# A nanobody against RelE, change by change

The target is RelE, the mRNA-degrading endonuclease of the RelBE toxin-antitoxin system, from Actinomycetes.

Target sequence: MTGQPAPYVLAITPTARRQLAEYLPEAVAAAAYEFITGPLLDSPQRVGKQLRPPLEDRYSARRGTYRVIYRIDDDSHTVTVVDVAHRRDAYRSGR

Starting nanobody (VHH), numbered sequentially along the chain: DVQLVESGGGLVQPGGSLRLSCAASGRTSSINVMGWFRQAPGKEREFIGAINVVLDVTYYAVSEKGRFTISRDNSKNTLYLQMNSLRPEDTAVYYCAATRRFLRGNMEGYVDYWGQGTLVTVSS

Backbone model:
Amino acid sequence: MTGQPAPYVLAITPTARRQLAEYLPEAVAAAAYEFITGPLLDSPQRVGKQLRPPLEDRYSARRGTYRVIYRIDDDSHTVTVVDVAHRRDAYRSGR
Amino acid sequence: DVQLVESGGGLVQPGGSLRLSCAASGRTSSINVMGWFRQAPGKEREFIGAINVVLDVTYYAVSEKGRFTISRDNSKNTLYLQMNSLRPEDTAVYYCAATRRFLRGNMEGYVDYWGQGTLVTVSS
């Protein structure tokens, strides 16, 4: 048995849910989803950076074609994904 | 490591309704999409629809005309198929399916786990 710490519980806001289900290109949504359900829940403090005030209750994780904004609640052991955005500097096709 | 058990099949008259259940057990935290297929005698297996269980978003086959509704009980890892206005053509073995893959649509070709199937017979 490994001694791995338990992953965080995932919550997704309505906005982030719509991004993943509808607005993001499917390949980008799939990549973001794999990051969210894996590395993000395993080590949310390691994979992103805390934002500056007044948004210091949030973190940003940047990956190739997307960026994830989230909150960490250590009391409930929950990561809440607030926003998932496509990164325009990495995406030029069809525009 | 994941088991799917369908129930609720049986004999029903044309125009009737039936609700199928699929209980998921085992290592269910790895499942991203669950769905329903059916296979009528002598025909190819047909995708009905699916739900992405993390996003709680449902997708139906283009051929479905609103007679079937997919839902689930988040607390019990149970998937449902509500079938209304049943016709003899709906007679088939109905299968629950699950995949670890992220999908927004038809899960055919990506299914990791199949249930045993439950027979629905619409008498004619």

All structures here are computational predictions, and all outcomes are calculated from their interfaces rather than measured.

## CDR3 and the target loop

The first design carries Arg104Val in the binder's CDR3, and the modelled interface deteriorates sharply. The arginine donates hydrogen bonds to the backbone of target Leu20, Ala21 and Leu24, where a helix gives way to a short loop. It also lies against target Ala21 and Glu26, and its own backbone bonds to Glu26. Valine has neither the reach nor the side-chain donors, and the variant cannot be placed reliably on RelE. The starting sequence remains the template, the best design so far, on which each new change is made.

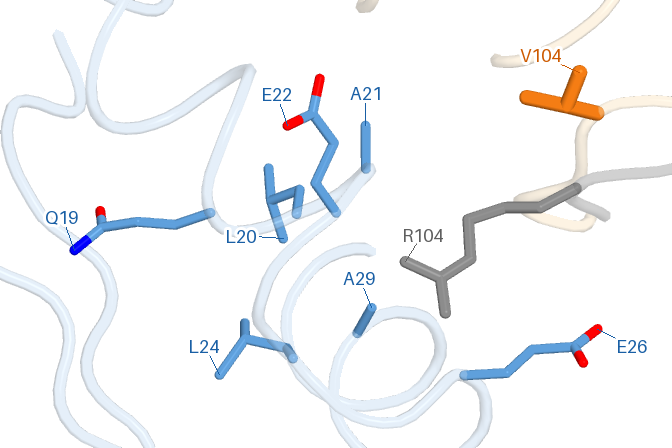
Arg104Val near target Leu20, Ala21, Leu24 and Glu26, with the old side chain in gray, the new one in orange and target residues in blue. Dashes in these pictures mark polar contacts in a single prediction; the text counts only contacts that most of the models share.

With Arg104Phe, the modelled interface again deteriorates severely, and no dependable binding pose emerges. Phenylalanine offers much more bulk than valine, but its ring cannot replace arginine's hydrogen bonds to backbone carbonyls. Size alone therefore seems insufficient here.

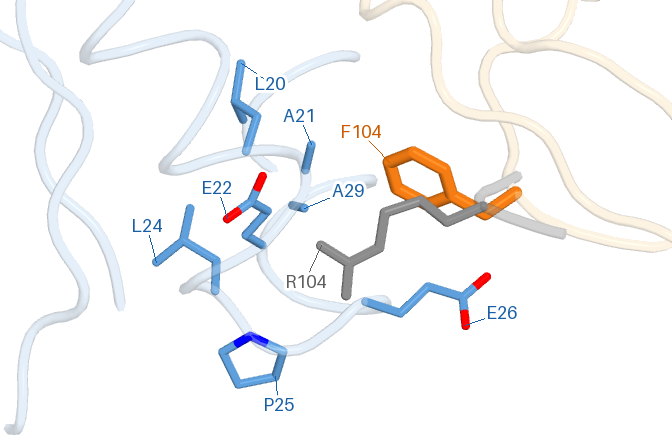
Arg104Phe beside target Leu20, Ala21, Leu24 and Glu26.

Next door in CDR3, Leu103Val improves the modelled interface. Both side chains only graze target Glu26, so the direct contact does not explain the gain. The differences lie in CDR2: binder Asn52 and Leu55 now meet target Tyr33, while binder Val57 takes over from Leu55 in resting against target Arg17. The smaller, branched residue may let the nanobody settle a little differently. Val103 joins the template.

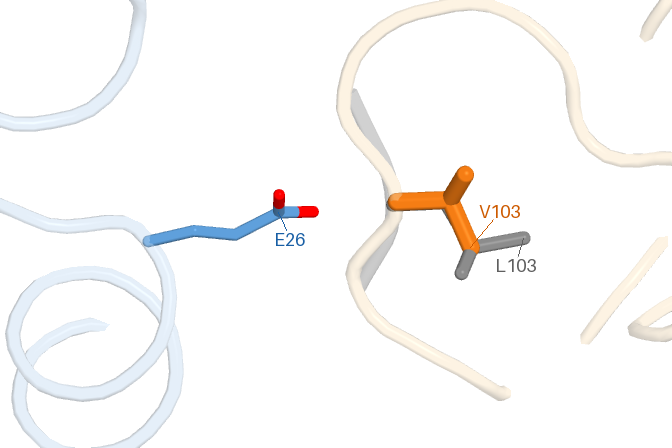
Leu103Val with target Glu26.

Tyr59His + Arg104His changes CDR2 and CDR3 together, and the modelled interface deteriorates greatly. In the template, binder Tyr59 hydrogen-bonds to the backbone of target Ala21, and binder Arg104 bonds along the target backbone from Gln19 to Glu22 and at Leu24. Histidine can form hydrogen bonds too, but may be too short to span these distances. The variant has no reliable pose, and the damage cannot be divided between the changes.

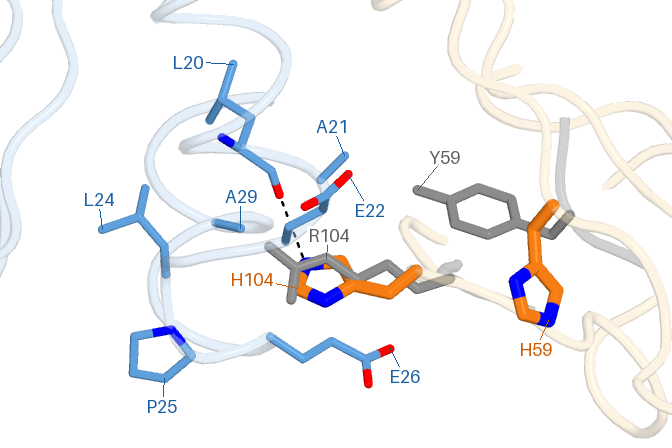
Tyr59His + Arg104His around target Leu20, Ala21, Glu22, Leu24 and Glu26.

## The helical surface around target Arg17 and Tyr33

In CDR1, Asn32Ile makes the modelled interface deteriorate. Asparagine both touches target Tyr33 and hydrogen-bonds to it, whereas isoleucine keeps only the nonpolar contact. Binder Asn52 and Leu55 also lose touch with that tyrosine. On this template, the added hydrocarbon apparently does not repay those losses, so Asn32 stays.

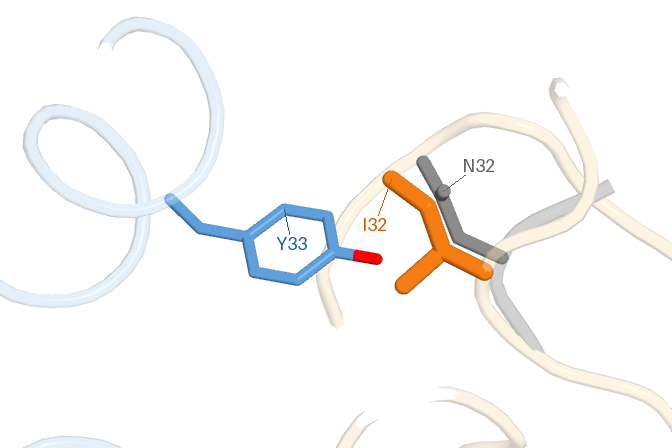
Asn32Ile next to target Tyr33.

The modelled interface deteriorates steeply with Val57Glu in CDR2. Valine sits against target Arg17 and Ala21, and with glutamate the prediction settles on no trustworthy arrangement. A nearby arginine might suggest a salt bridge, but charges must be properly positioned to pair. The likelier effect is that a charged group, which prefers water, lands on a spot suited to a small nonpolar side chain.

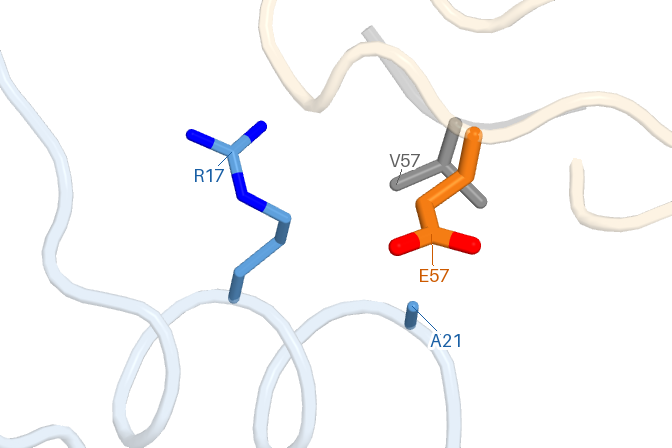
Val57Glu with target Arg17 and Ala21.

The next design is Asn52Arg + Phe102Leu, and its modelled interface deteriorates heavily. In the template, Asn52 of CDR2 touches target Tyr33, while Phe102 of CDR3 covers Ala29, Ala30 and Tyr33 on the same target helix. Arginine could crowd this area, and leucine lacks the broad face of a ring. Either or both could explain why the variant has no credible pose.

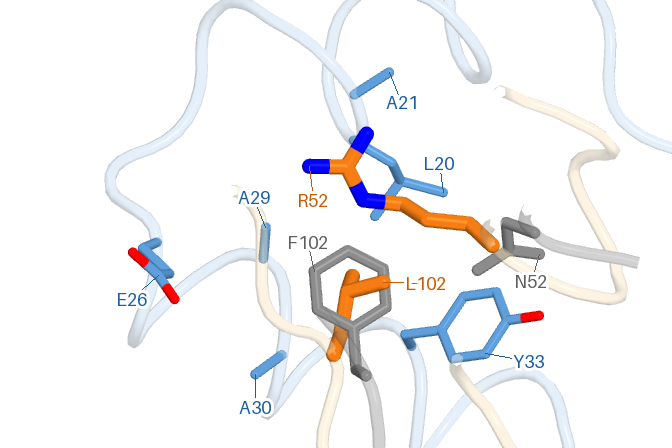
Asn52Arg + Phe102Leu near target Ala29, Ala30 and Tyr33.

Phe102Tyr leaves the modelled interface essentially unchanged. Tyrosine preserves the ring's contacts with target Ala29, Ala30 and Tyr33 and adds a hydrogen bond to the backbone of target Leu20. An extra bond need not be a net gain, since a hydroxyl entering an interface gives up bonds to water, and that trade may be even here. The template keeps Phe102.

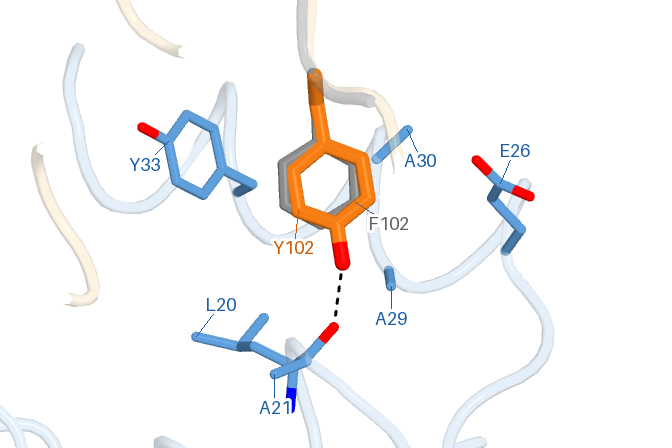
Phe102Tyr with target Leu20, Ala29, Ala30 and Tyr33.

## Around target Glu26

With Asn52Leu + Tyr110Arg, the modelled interface improves. In CDR3, Tyr110 has no consistent partner on the target, whereas Arg110 forms a salt bridge with target Glu26. In CDR2, Leu52 gives up the asparagine's contact with target Tyr33 and finds no lasting replacement. Binder Leu55 also leaves Tyr33, and binder Arg104 loses its bond to the backbone of target Ala21. The new charge pair is the most plausible source of the gain, but neither change is tested alone. Both pass into the template.

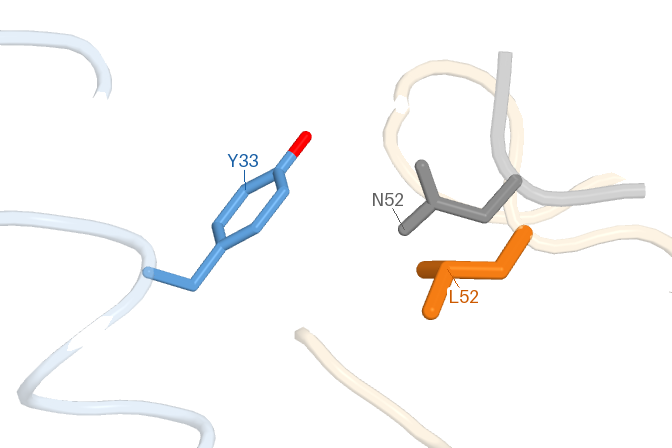
The Asn52Leu change beside target Tyr33.

On this template, Arg104Gly causes the modelled interface to deteriorate drastically. The arginine here bonds to the backbone of target Leu20 and Leu24 and lies along target Ala21, Glu22 and Glu26. Glycine removes the whole side chain and makes the loop more flexible, and no reliable pose remains. Having Arg110 available for target Glu26 evidently does not compensate.

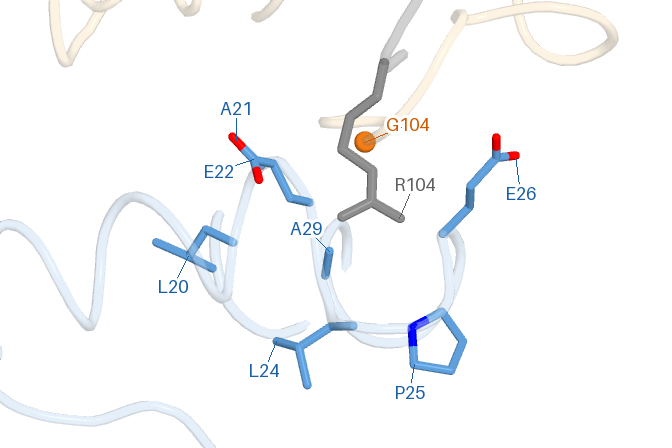
Arg104Gly near target Leu20, Ala21, Glu22, Leu24 and Glu26.

Leu55Tyr + Arg104Val brings another large deterioration of the modelled interface. In CDR2, Leu55 touches target Leu20 and bonds through its backbone to target Arg17, and a larger tyrosine might disturb that fit. However, Arg104Val alone is enough to leave the starting nanobody without a dependable pose, so the same result here says little about position 55.

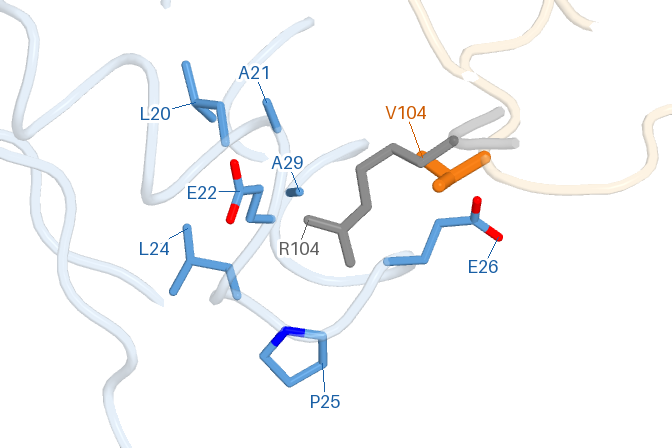
Arg104Val near target Leu20, Ala21, Leu24 and Glu26, with the variant laid onto the template's pose.

When the change is Arg104Tyr, the modelled interface deteriorates sharply, and the nanobody's placement becomes uncertain. Tyrosine is long and can donate a hydrogen bond. Its neutral hydroxyl, though, is probably a poor substitute for arginine's charged guanidinium group, which reaches the backbone of target Leu20 and Leu24 at once.

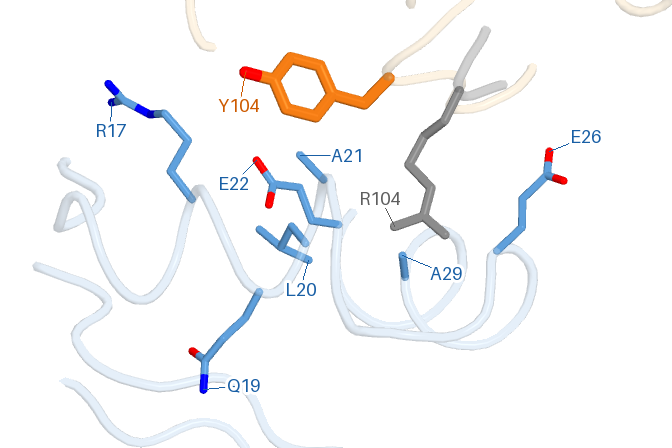
Arg104Tyr with target Leu20, Ala21, Glu22 and Glu26.

Phe102Ile makes the modelled interface deteriorate greatly. The nanobody still has a defined pose, and isoleucine touches target Ala30 and Tyr33, but it misses Glu26 and Ala29, which the ring also covers in this template. Binder Leu55 regains target Tyr33 and binder Arg104 regains its bond to target Ala21, without rescuing the design. Set beside the tolerated tyrosine, this suggests that position 102 needs a flat aromatic ring to lie over the helix's small alanines.

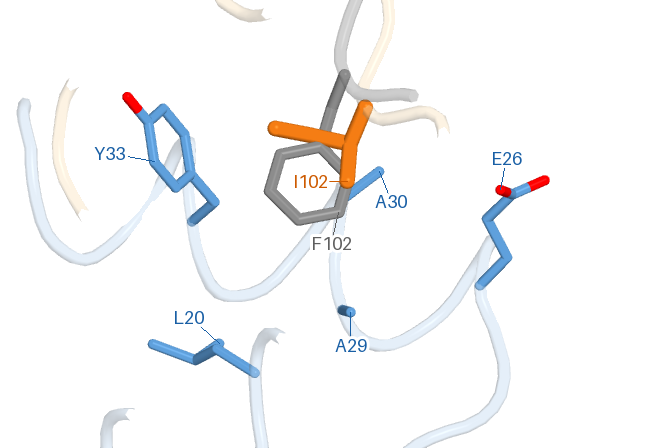
Phe102Ile beside target Glu26, Ala29, Ala30 and Tyr33.

Arg104Phe returns, now alongside binder Leu52, Val103 and Arg110, and the modelled interface deteriorates severely. As on the starting sequence, no convincing pose is found once the arginine's bonds to the target backbone are removed. The gains elsewhere have not made a nonpolar ring acceptable here.

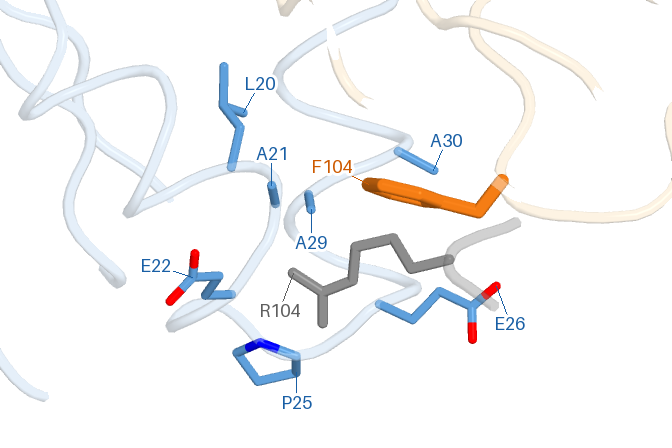
Arg104Phe near target Leu20, Ala21, Glu22 and Glu26.

For Tyr59Met + Arg104Met, the deterioration of the modelled interface is again large. Methionine is long and flexible, but it cannot reproduce the hydrogen bond from binder Tyr59 to target Ala21, or those from binder Arg104 to target Leu20 and Leu24. The variant cannot be positioned with confidence. Losing the arginine could account for that by itself, so the value of Tyr59 remains unsettled.

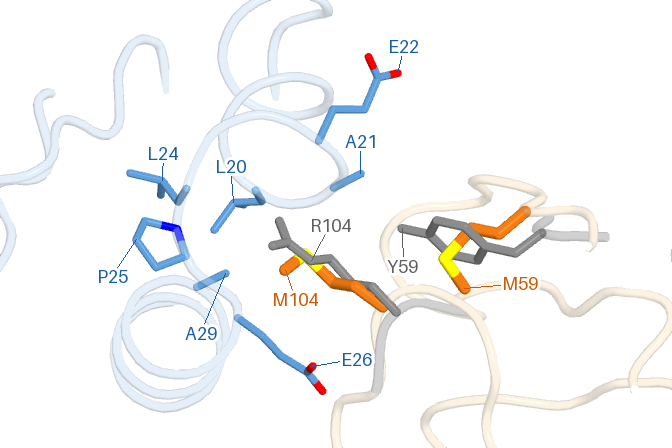
Tyr59Met + Arg104Met around target Leu20, Ala21, Leu24 and Glu26.

## CDR1 and target Tyr33

Asn32Ile is made on the current template, and the modelled interface improves. The local exchange is the same as before: the hydrogen bond to target Tyr33 disappears, and isoleucine rests against the tyrosine. This time, however, nothing is lost elsewhere, because binder positions 52 and 55 have already let go of Tyr33.

One reading is that a nonpolar side chain suits the aromatic ring once it no longer costs neighbouring contacts. Leu52 may also be a more compatible neighbour than Asn52, although it arrives together with Arg110 and their influences cannot be separated. Ile32 is kept.

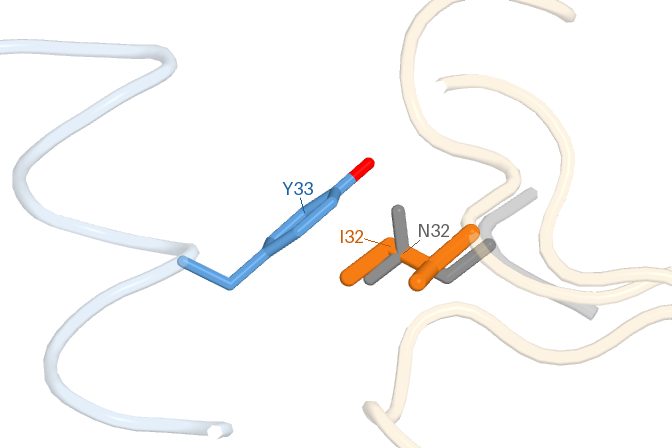
Asn32Ile with target Tyr33.

## The whole interface

The best design overall is Asn32Ile + Asn52Leu + Leu103Val + Tyr110Arg. Its modelled interface is greatly improved over the start and is predicted with confidence.

Final sequence: DVQLVESGGGLVQPGGSLRLSCAASGRTSSIIVMGWFRQAPGKEREFIGAILVVLDVTYYAVSEKGRFTISRDNSKNTLYLQMNSLRPEDTAVYYCAATRRFVRGNMEGRVDYWGQGTLVTVSS

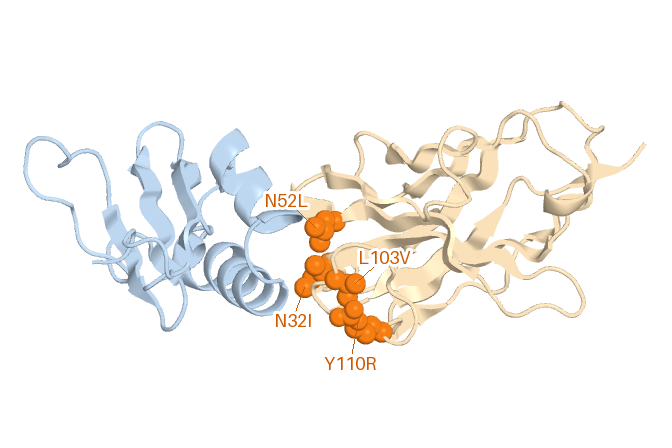
The final complex, with the target in pale blue, the binder in pale orange and side chains that differ from the start as orange spheres.

The predictions favor, above all, arginine at binder position 104, donating hydrogen bonds to the target backbone around Leu20 and Leu24. The end of a helix exposes carbonyl oxygens, which plausibly suit a long, positively charged donor. They also favor an aromatic ring at binder position 102, phenylalanine or tyrosine, across target Ala29, Ala30 and Tyr33, and a small nonpolar residue such as valine at 57, against target Arg17 and Ala21.

Around that core, the favored binder has valine at 103 and an arginine at 110 facing target Glu26, the latter accompanied by Leu52. Isoleucine at 32 is preferred only with that pair present, so a rejected change can deserve another look when the template moves on. The binder also retains Val54 against target Tyr33, Leu55 against target Leu20 and Ala21, and Tyr59 bonded to the target backbone, though none of these is changed in isolation.

The changes to avoid, by these predictions, are replacing Arg104, trading the ring at 102 for an aliphatic side chain, and putting glutamate at 57 merely because a target arginine lies nearby.